The target is the bacterial large ribosomal subunit protein bL25.

Target sequence: METVEIQIEPRDSGSKGKVKELRRQGKLPGVFYGPKAQAVPLELDRKEFLSRVADLEGSRLIRIKSASPLLADRVALVKEMQFHPVTGEVVHADFYEVDLTAKIRVKVPLHFVGKAEGVVRGGILQPVVREVEVECLPMDIPEYFNVEVSALDIGHSLHITDLPMREGVVAVYETNFTLVTVVPPTVEEAPAAEAAPAVVVEGAEAPAAAPEEKKKEESSES

Starting minibinder sequence: LEAEIRRLGRRIKAIRKRLAMLMIALIAVDRMEREDPNASEEMRRMYEMRKRMIERMMRRLRRILRRLRRRDDMLMMELMRERARARHQ

Modelled complex:
Amino acid sequence: METVEIQIEPRDSGSKGKVKELRRQGKLPGVFYGPKAQAVPLELDRKEFLSRVADLEGSRLIRIKSASPLLADRVALVKEMQFHPVTGEVVHADFYEVDLTAKIRVKVPLHFVGKAEGVVRGGILQPVVREVEVECLPMDIPEYFNVEVSALDIGHSLHITDLPMREGVVAVYETNFTLVTVVPPTVEEAPAAEAAPAVVVEGAEAPAAAPEEKKKEESSES
Amino acid sequence: LEAEIRRLGRRIKAIRKRLAMLMIALIAVDRMEREDPNASEEMRRMYEMRKRMIERMMRRLRRILRRLRRRDDMLMMELMRERARARHQ
Repeated sequence: METVEIQIEPRDSGSKGKVKELRRQGKLPGVFYGPKAQAVPLELDRKEFLSRVADLEGSRLIRIKSASPLLADRVALVKEMQFHPVTGEVVHADFYEVDLTAKIRVKVPLHFVGKAEGVVRGGILQPVVREVEVECLPMDIPEYFNVEVSALDIGHSLHITDLPMREGVVAVYETNFTLVTVVPPTVEEAPAAEAAPAVVVEGAEAPAAAPEEKKKEESSES
Repeated sequence: LEAEIRRLGRRIKAIRKRLAMLMIALIAVDRMEREDPNASEEMRRMYEMRKRMIERMMRRLRRILRRLRRRDDMLMMELMRERARARHQ
């Protein structure tokens, strides 16, 4: 888990007109809150936020720099972001207060890596979940988990208990749910293949049987 | 392989713990400086030197941590592959 410093200042709660003017000036409105803190409306530079926090995968700890004692020396996570439905730009961010000495629960994305044996054989890799919830100290939050799928054959799955965790990181779950599975392919190709060889043998095979002779048995040995 | 993973994990955990302590120390220095608005120029210079030293130590540890995490990720993926092969037999 990396930390970043961002200059953040409190703002007055305002009408939609004041918030729109704030965004026009290149500022991003937000709120800071926590289990022991009252909600504090805030503003920060939108470009700084995007470059230091929003554009990067994974959670980051934010050390708030502020002239206000309400926000000074606080550490937070971005709990939620709101995006404009048309442009896709961030329009609001929620900052949740974090205690560096206390465990918290966060969701960590999964990266499925490798090419499953079942997929090589025509199966389909089907992710069931895209993230898992863990409990750990804020400095120990993983940016993502790599889930190695190379050994999965058709009909095999990986479950939450199969994911190795570092010391200090504990997965939060009630059941041993599936992370990813390899399912069989559809049957459509098999019927077409059988029909095609039968038609070809009937029509084209009258002249040509020779091409099959070297059909590649020598590569199957080692 | 497991012995190397345990050793690397202990080293990573130690570095993360030290980074957390340095972060706490940096916040404490900022607070002391804020609570002393009439500090002499000598006192202000002392606060700045302490913060700069802590930040330098943190940057060095972060560089080391990034290198160790890359190796750790590789070893964790290998462990998953080995365990999958053992389960398949």

All structures and binding effects described here are computed predictions, not measurements.

The I27R mutant's engagement with the target is predicted to fade. Ile27, in the binder's first helix, rests against the target's Val75, and with arginine there the model finds no reliable binding mode. A long, charged side chain is probably a poor partner for valine. The starting design stays the best so far.

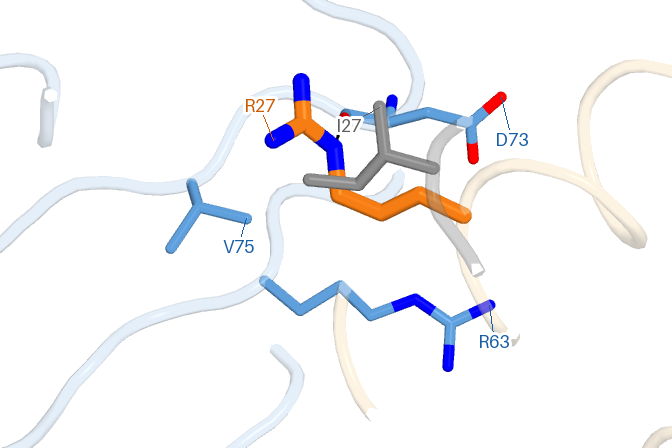
I27R beside the target's Arg63, Asp73 and Val75, with the old side chain in gray, the new one in orange and target residues in blue. These views use one predicted model apiece and draw its polar contacts as dashes; the description keeps to bonds found in a majority of the models.

The E55A substitution is predicted to be about neutral for affinity. Glu55, in the binder's second helix, lies near the target's Glu5, and alanine removes this pairing of like charges without making a lasting contact of its own. Any repulsion between the glutamates seems to cost little, and Glu55 is retained.

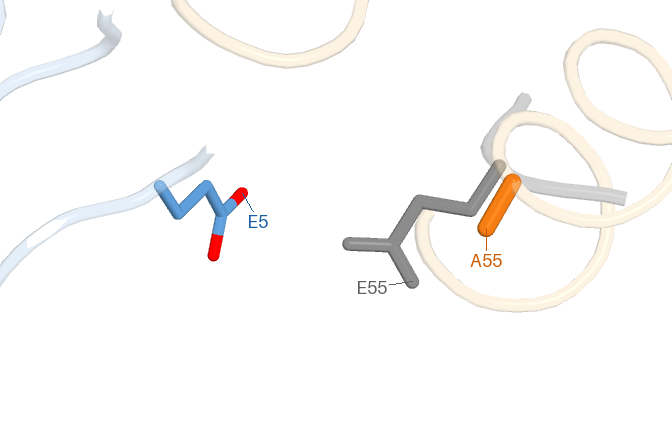
E55A shown with the target's Glu5.

For R81W, predicted affinity is down. Arg81, in the binder's second helix, lies against the target's Glu148 and forms a salt bridge with it, whereas the tryptophan mutant cannot be placed with confidence. A large neutral ring apparently cannot stand in for the charge pair, so arginine stays.

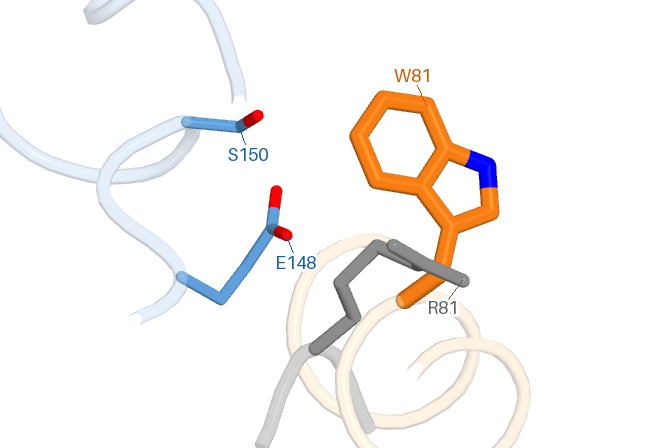
R81W shown with the target's Glu148 and Ser150.

Compared with the best design so far, the binder carrying R31Y shows a loss of predicted affinity. Arg31, in the binder's first helix, only grazes the target's Asp73, yet tyrosine leaves the complex without a dependable model. So slight a contact does not explain the result, though longer-range attraction to the aspartate may matter. The mutation is dropped.

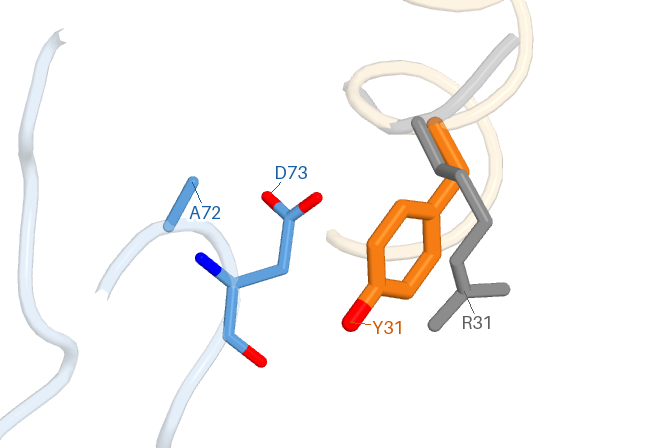
R31Y laid onto the earlier design's pose, with the target's Ala72 and Asp73.

The M23F mutant's engagement is expected to remain steady. Met23, in the binder's first helix, nestles among the target's Thr3, Arg63, Val75 and Leu100. Phenylalanine keeps all of these but Arg63, while the binder's Leu19 loses touch with the target's Met139 and the second helix picks up contacts. The site seems to accept either large hydrophobic side chain, and methionine is kept.

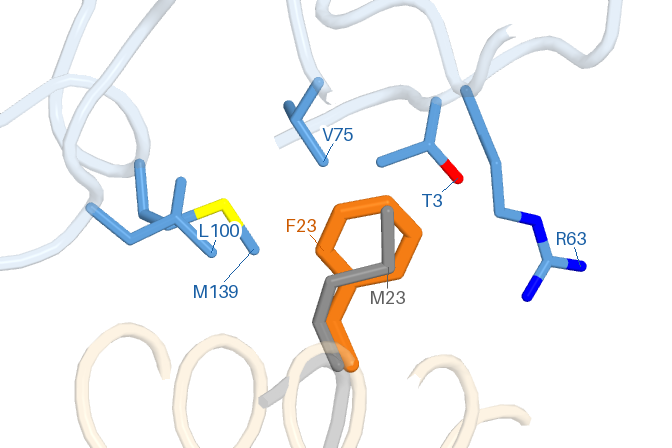
M23F among the target's Thr3, Arg63, Val75, Leu100 and Met139.

The L26F substitution reduces predicted affinity for the target. Leu26, in the binder's first helix, leans on the target's Arg63, and with phenylalanine no convincing complex emerges. The rigid ring may be too bulky for the space beside this arginine. It is not carried forward.

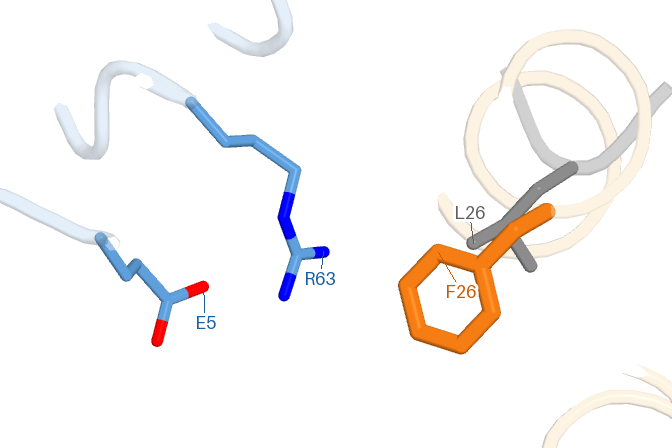
L26F shown with the target's Glu5 and Arg63.

For M76L, computed affinity is essentially flat. Met76, in the binder's second helix, sits against the target's Pro164 and Arg166, and leucine does the same. Either can presumably cover the proline ring and the hydrocarbon stretch of the arginine. Met76 remains.

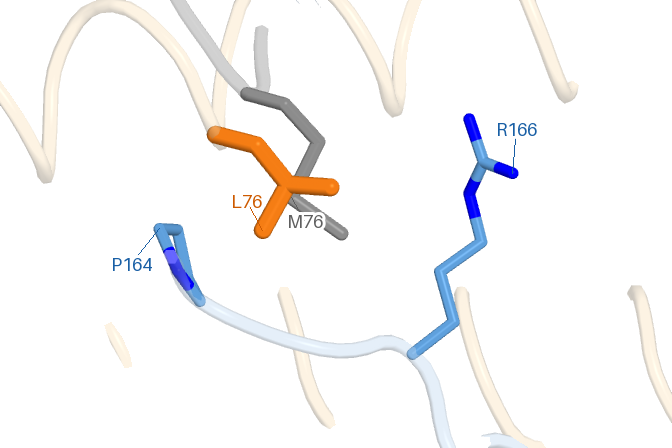
M76L beside the target's Pro164 and Arg166.

Relative to the best design so far, the binder carrying D73A loses modelled affinity. The binder's own Asp73, in its second helix, forms a salt bridge with the target's Arg166. Alanine cannot do so, and the mutant has no well-defined placement on the target. The charge pair probably helps to hold this version of the binder, and the aspartate stays.

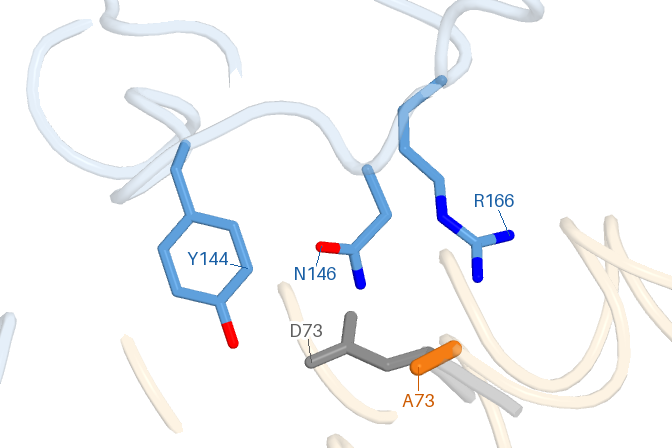
The binder's D73A mutation with the target's Tyr144, Asn146 and Arg166.

The L26Q mutant's engagement with the target is predicted to intensify. Where the binder's Leu26 merely touches the target's Arg63, glutamine forms a hydrogen bond with it. Elsewhere, the binder's Glu55 is no longer close to the target's Glu5. Taken with the phenylalanine result, this suggests that a flexible hydrogen-bond acceptor suits the arginine better than hydrophobic bulk does. This mutant becomes the best design so far.

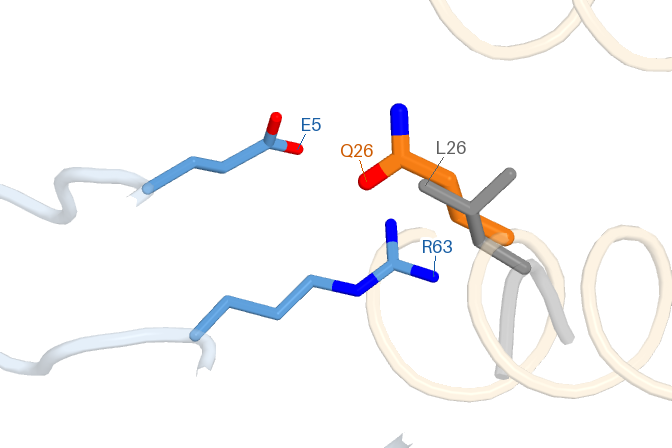
L26Q shown with the target's Glu5 and Arg63.

Added to L26Q, the R69L substitution enhances predicted affinity. Arg69, in the binder's second helix, forms a salt bridge with the target's Glu143 in this background, but in the starting design it lies near the like-charged target residue Arg166. Leucine gives up the bridge and only brushes Arg166. Meanwhile the binder's Ile12 settles against Arg166, and the binder's Arg16 gains a hydrogen bond to the backbone of the target's Asp140. Easing the crowding of positive charge may be worth more than the lost bridge. R69L is carried forward.

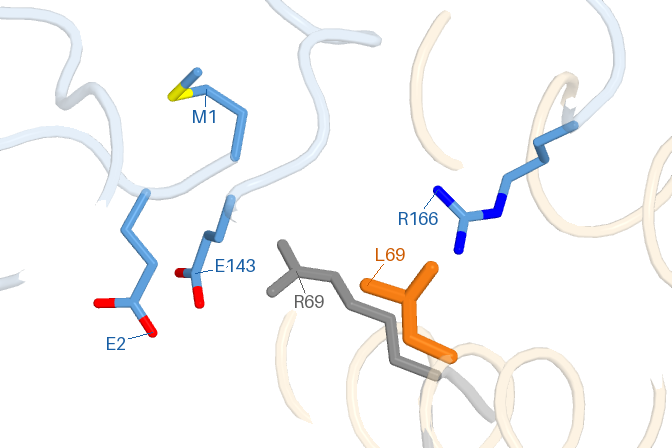
R69L with the target's Met1, Glu2, Glu143 and Arg166.

For L19I, made on the L26Q/R69L design, predicted affinity goes down. Both isomers touch the target's Met139 from the first helix, but with isoleucine the binder's Ile12, Met23 and Ile24 lose contact with the target's Arg166, Arg63 and Leu100, respectively. Branching closer to the backbone may shift how the whole helix sits. Leucine is retained.

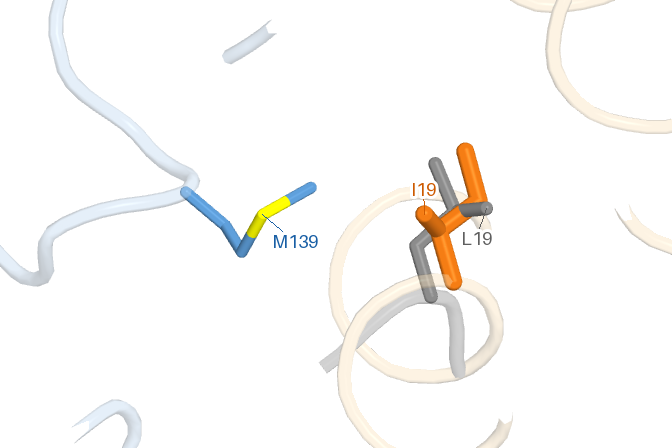
L19I beside the target's Met139.

Against the best design so far, the binder carrying L79G shows a loss of computed affinity. Leu79, in the binder's second helix, covers the target's Pro164, while glycine makes no lasting contact and the binder's neighboring Met80 parts from the target's Leu163. Lost hydrophobic surface is a likely cause, and glycine may also loosen the helix. The mutation is set aside.

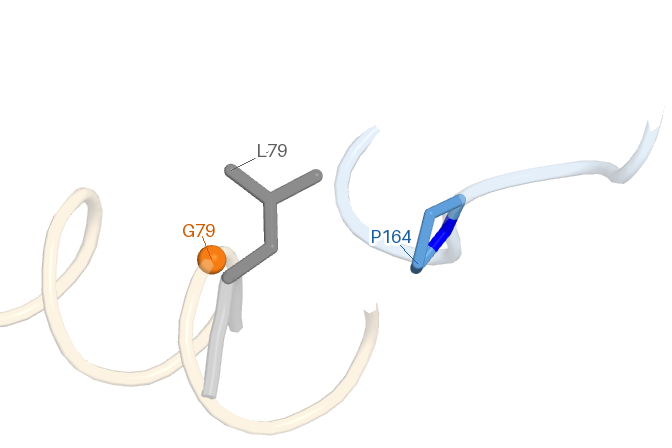
L79G beside the target's Pro164.

The A84L mutant's engagement is predicted to hold steady. Ala84, late in the binder's second helix, hardly reaches the target's Ala151, whereas leucine lies against the target's Ala151 and Leu158. The added contact brings no clear benefit, perhaps because it falls at the edge of the interface. Alanine stays.

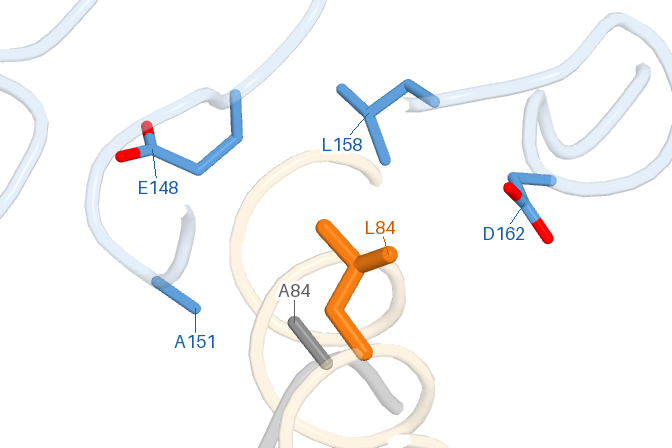
A84L with the target's Glu148, Ala151, Leu158 and Asp162.

The R16N substitution enhances modelled affinity for the target. Arg16, in the binder's first helix, lies against the target's Met139 and Asp140 and hydrogen-bonds to their backbone, but it also brings positive charge close to the target's Arg166. Asparagine still touches Met139 and hydrogen-bonds to Asp140, so the gain plausibly comes from keeping these partners while shedding the repulsion. The salt bridge from the binder's Asp73 to the target's Arg166 disappears, which suggests it is not needed in every background. R16N/L26Q/R69L is now the best design so far.

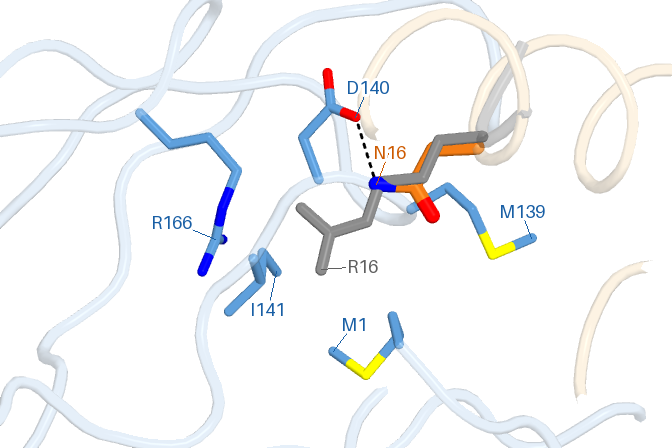
R16N with the target's Met1, Met139, Asp140, Ile141 and Arg166.

For D30L, predicted affinity is about level. Asp30, in the binder's first helix, forms salt bridges with the target's Arg63 and Lys65, and leucine instead rests against the target's Arg63 and Asp73. The binder's Met23 and Ile27 lose some contacts while its Arg34 and His88 gain others, so the changes may roughly cancel. Aspartate is kept.

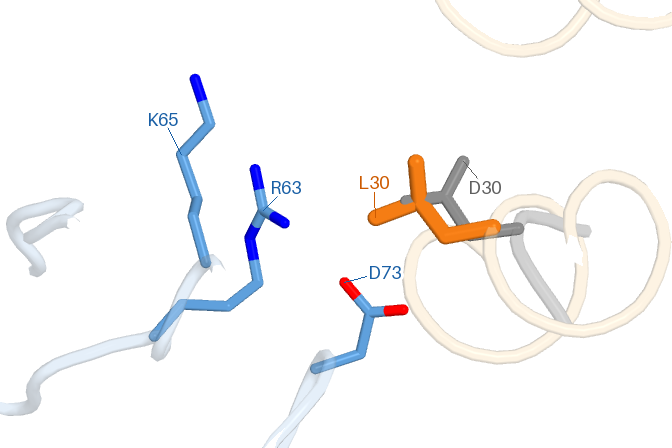
D30L with the target's Arg63, Lys65 and Asp73.

Compared with the best design so far, the binder carrying K13Q shows no real change in predicted affinity. Lys13, in the binder's first helix, forms a salt bridge with the target's Asp140 and touches the target's Glu167 and Gly168. Glutamine keeps only the contact with Glu167. The bridge seems to contribute little, as is common for charge pairs open to water, and the mutation is not adopted.

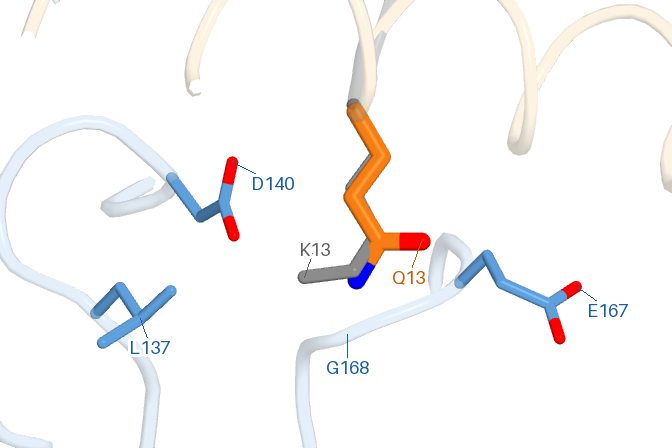
K13Q with the target's Leu137, Asp140, Glu167 and Gly168.

The best design overall carries R16N/L26Q/R69L. It is predicted to bind far better than the starting design, and its interface is modelled with confidence.

Final sequence: LEAEIRRLGRRIKAINKRLAMLMIAQIAVDRMEREDPNASEEMRRMYEMRKRMIERMMRRLRRILRRLLRRDDMLMMELMRERARARHQ

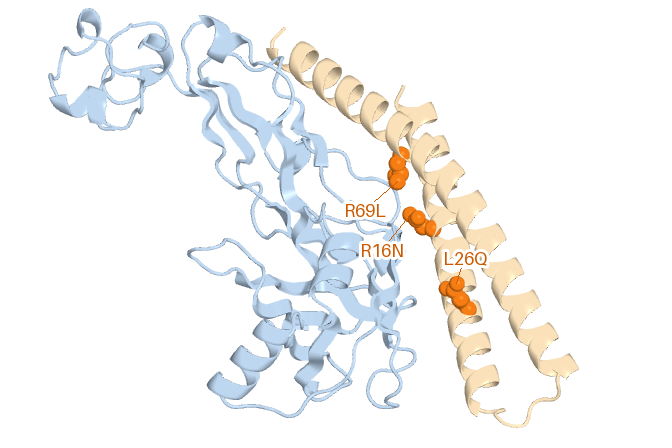
The whole final complex, with the target in pale blue, the binder in pale orange and the side chains that differ from the start as orange spheres.

The predictions favor a binder that lays hydrophobic side chains on the target from both helices. On the first helix, Leu19 and Ala20 meet the target's Met139, Met23 and Ile24 share the target's Leu100, and Ile27 lies against the target's Arg63 and Asp73. On the second, Met76, Leu79 and Met80 gather around the target's Pro164, and Met77 covers the target's Val113 and Asn146. Binder position 23 tolerates phenylalanine and position 76 leucine, but position 19 prefers leucine to its isomer.

Around the target's arginines, the predictions favor neutral residues at several binder positions: a glutamine at 26 to hydrogen-bond with Arg63, and, near Arg166, an asparagine at 16 and a leucine at 69 in place of positive charges. Arginine is favored over an aromatic residue at binder positions 81 and 31, which face the target's Glu148 and Asp73. The charges at binder positions 13, 30 and 55 appear replaceable, and extra bulk at 84 brings no evident gain. The changes to avoid, on these predictions, are arginine at binder positions 16, 27 or 69, the aromatic rings tried at 26, 31 and 81, isoleucine at 19 and glycine at 79, along with alanine at binder position 73, at least in the starting background.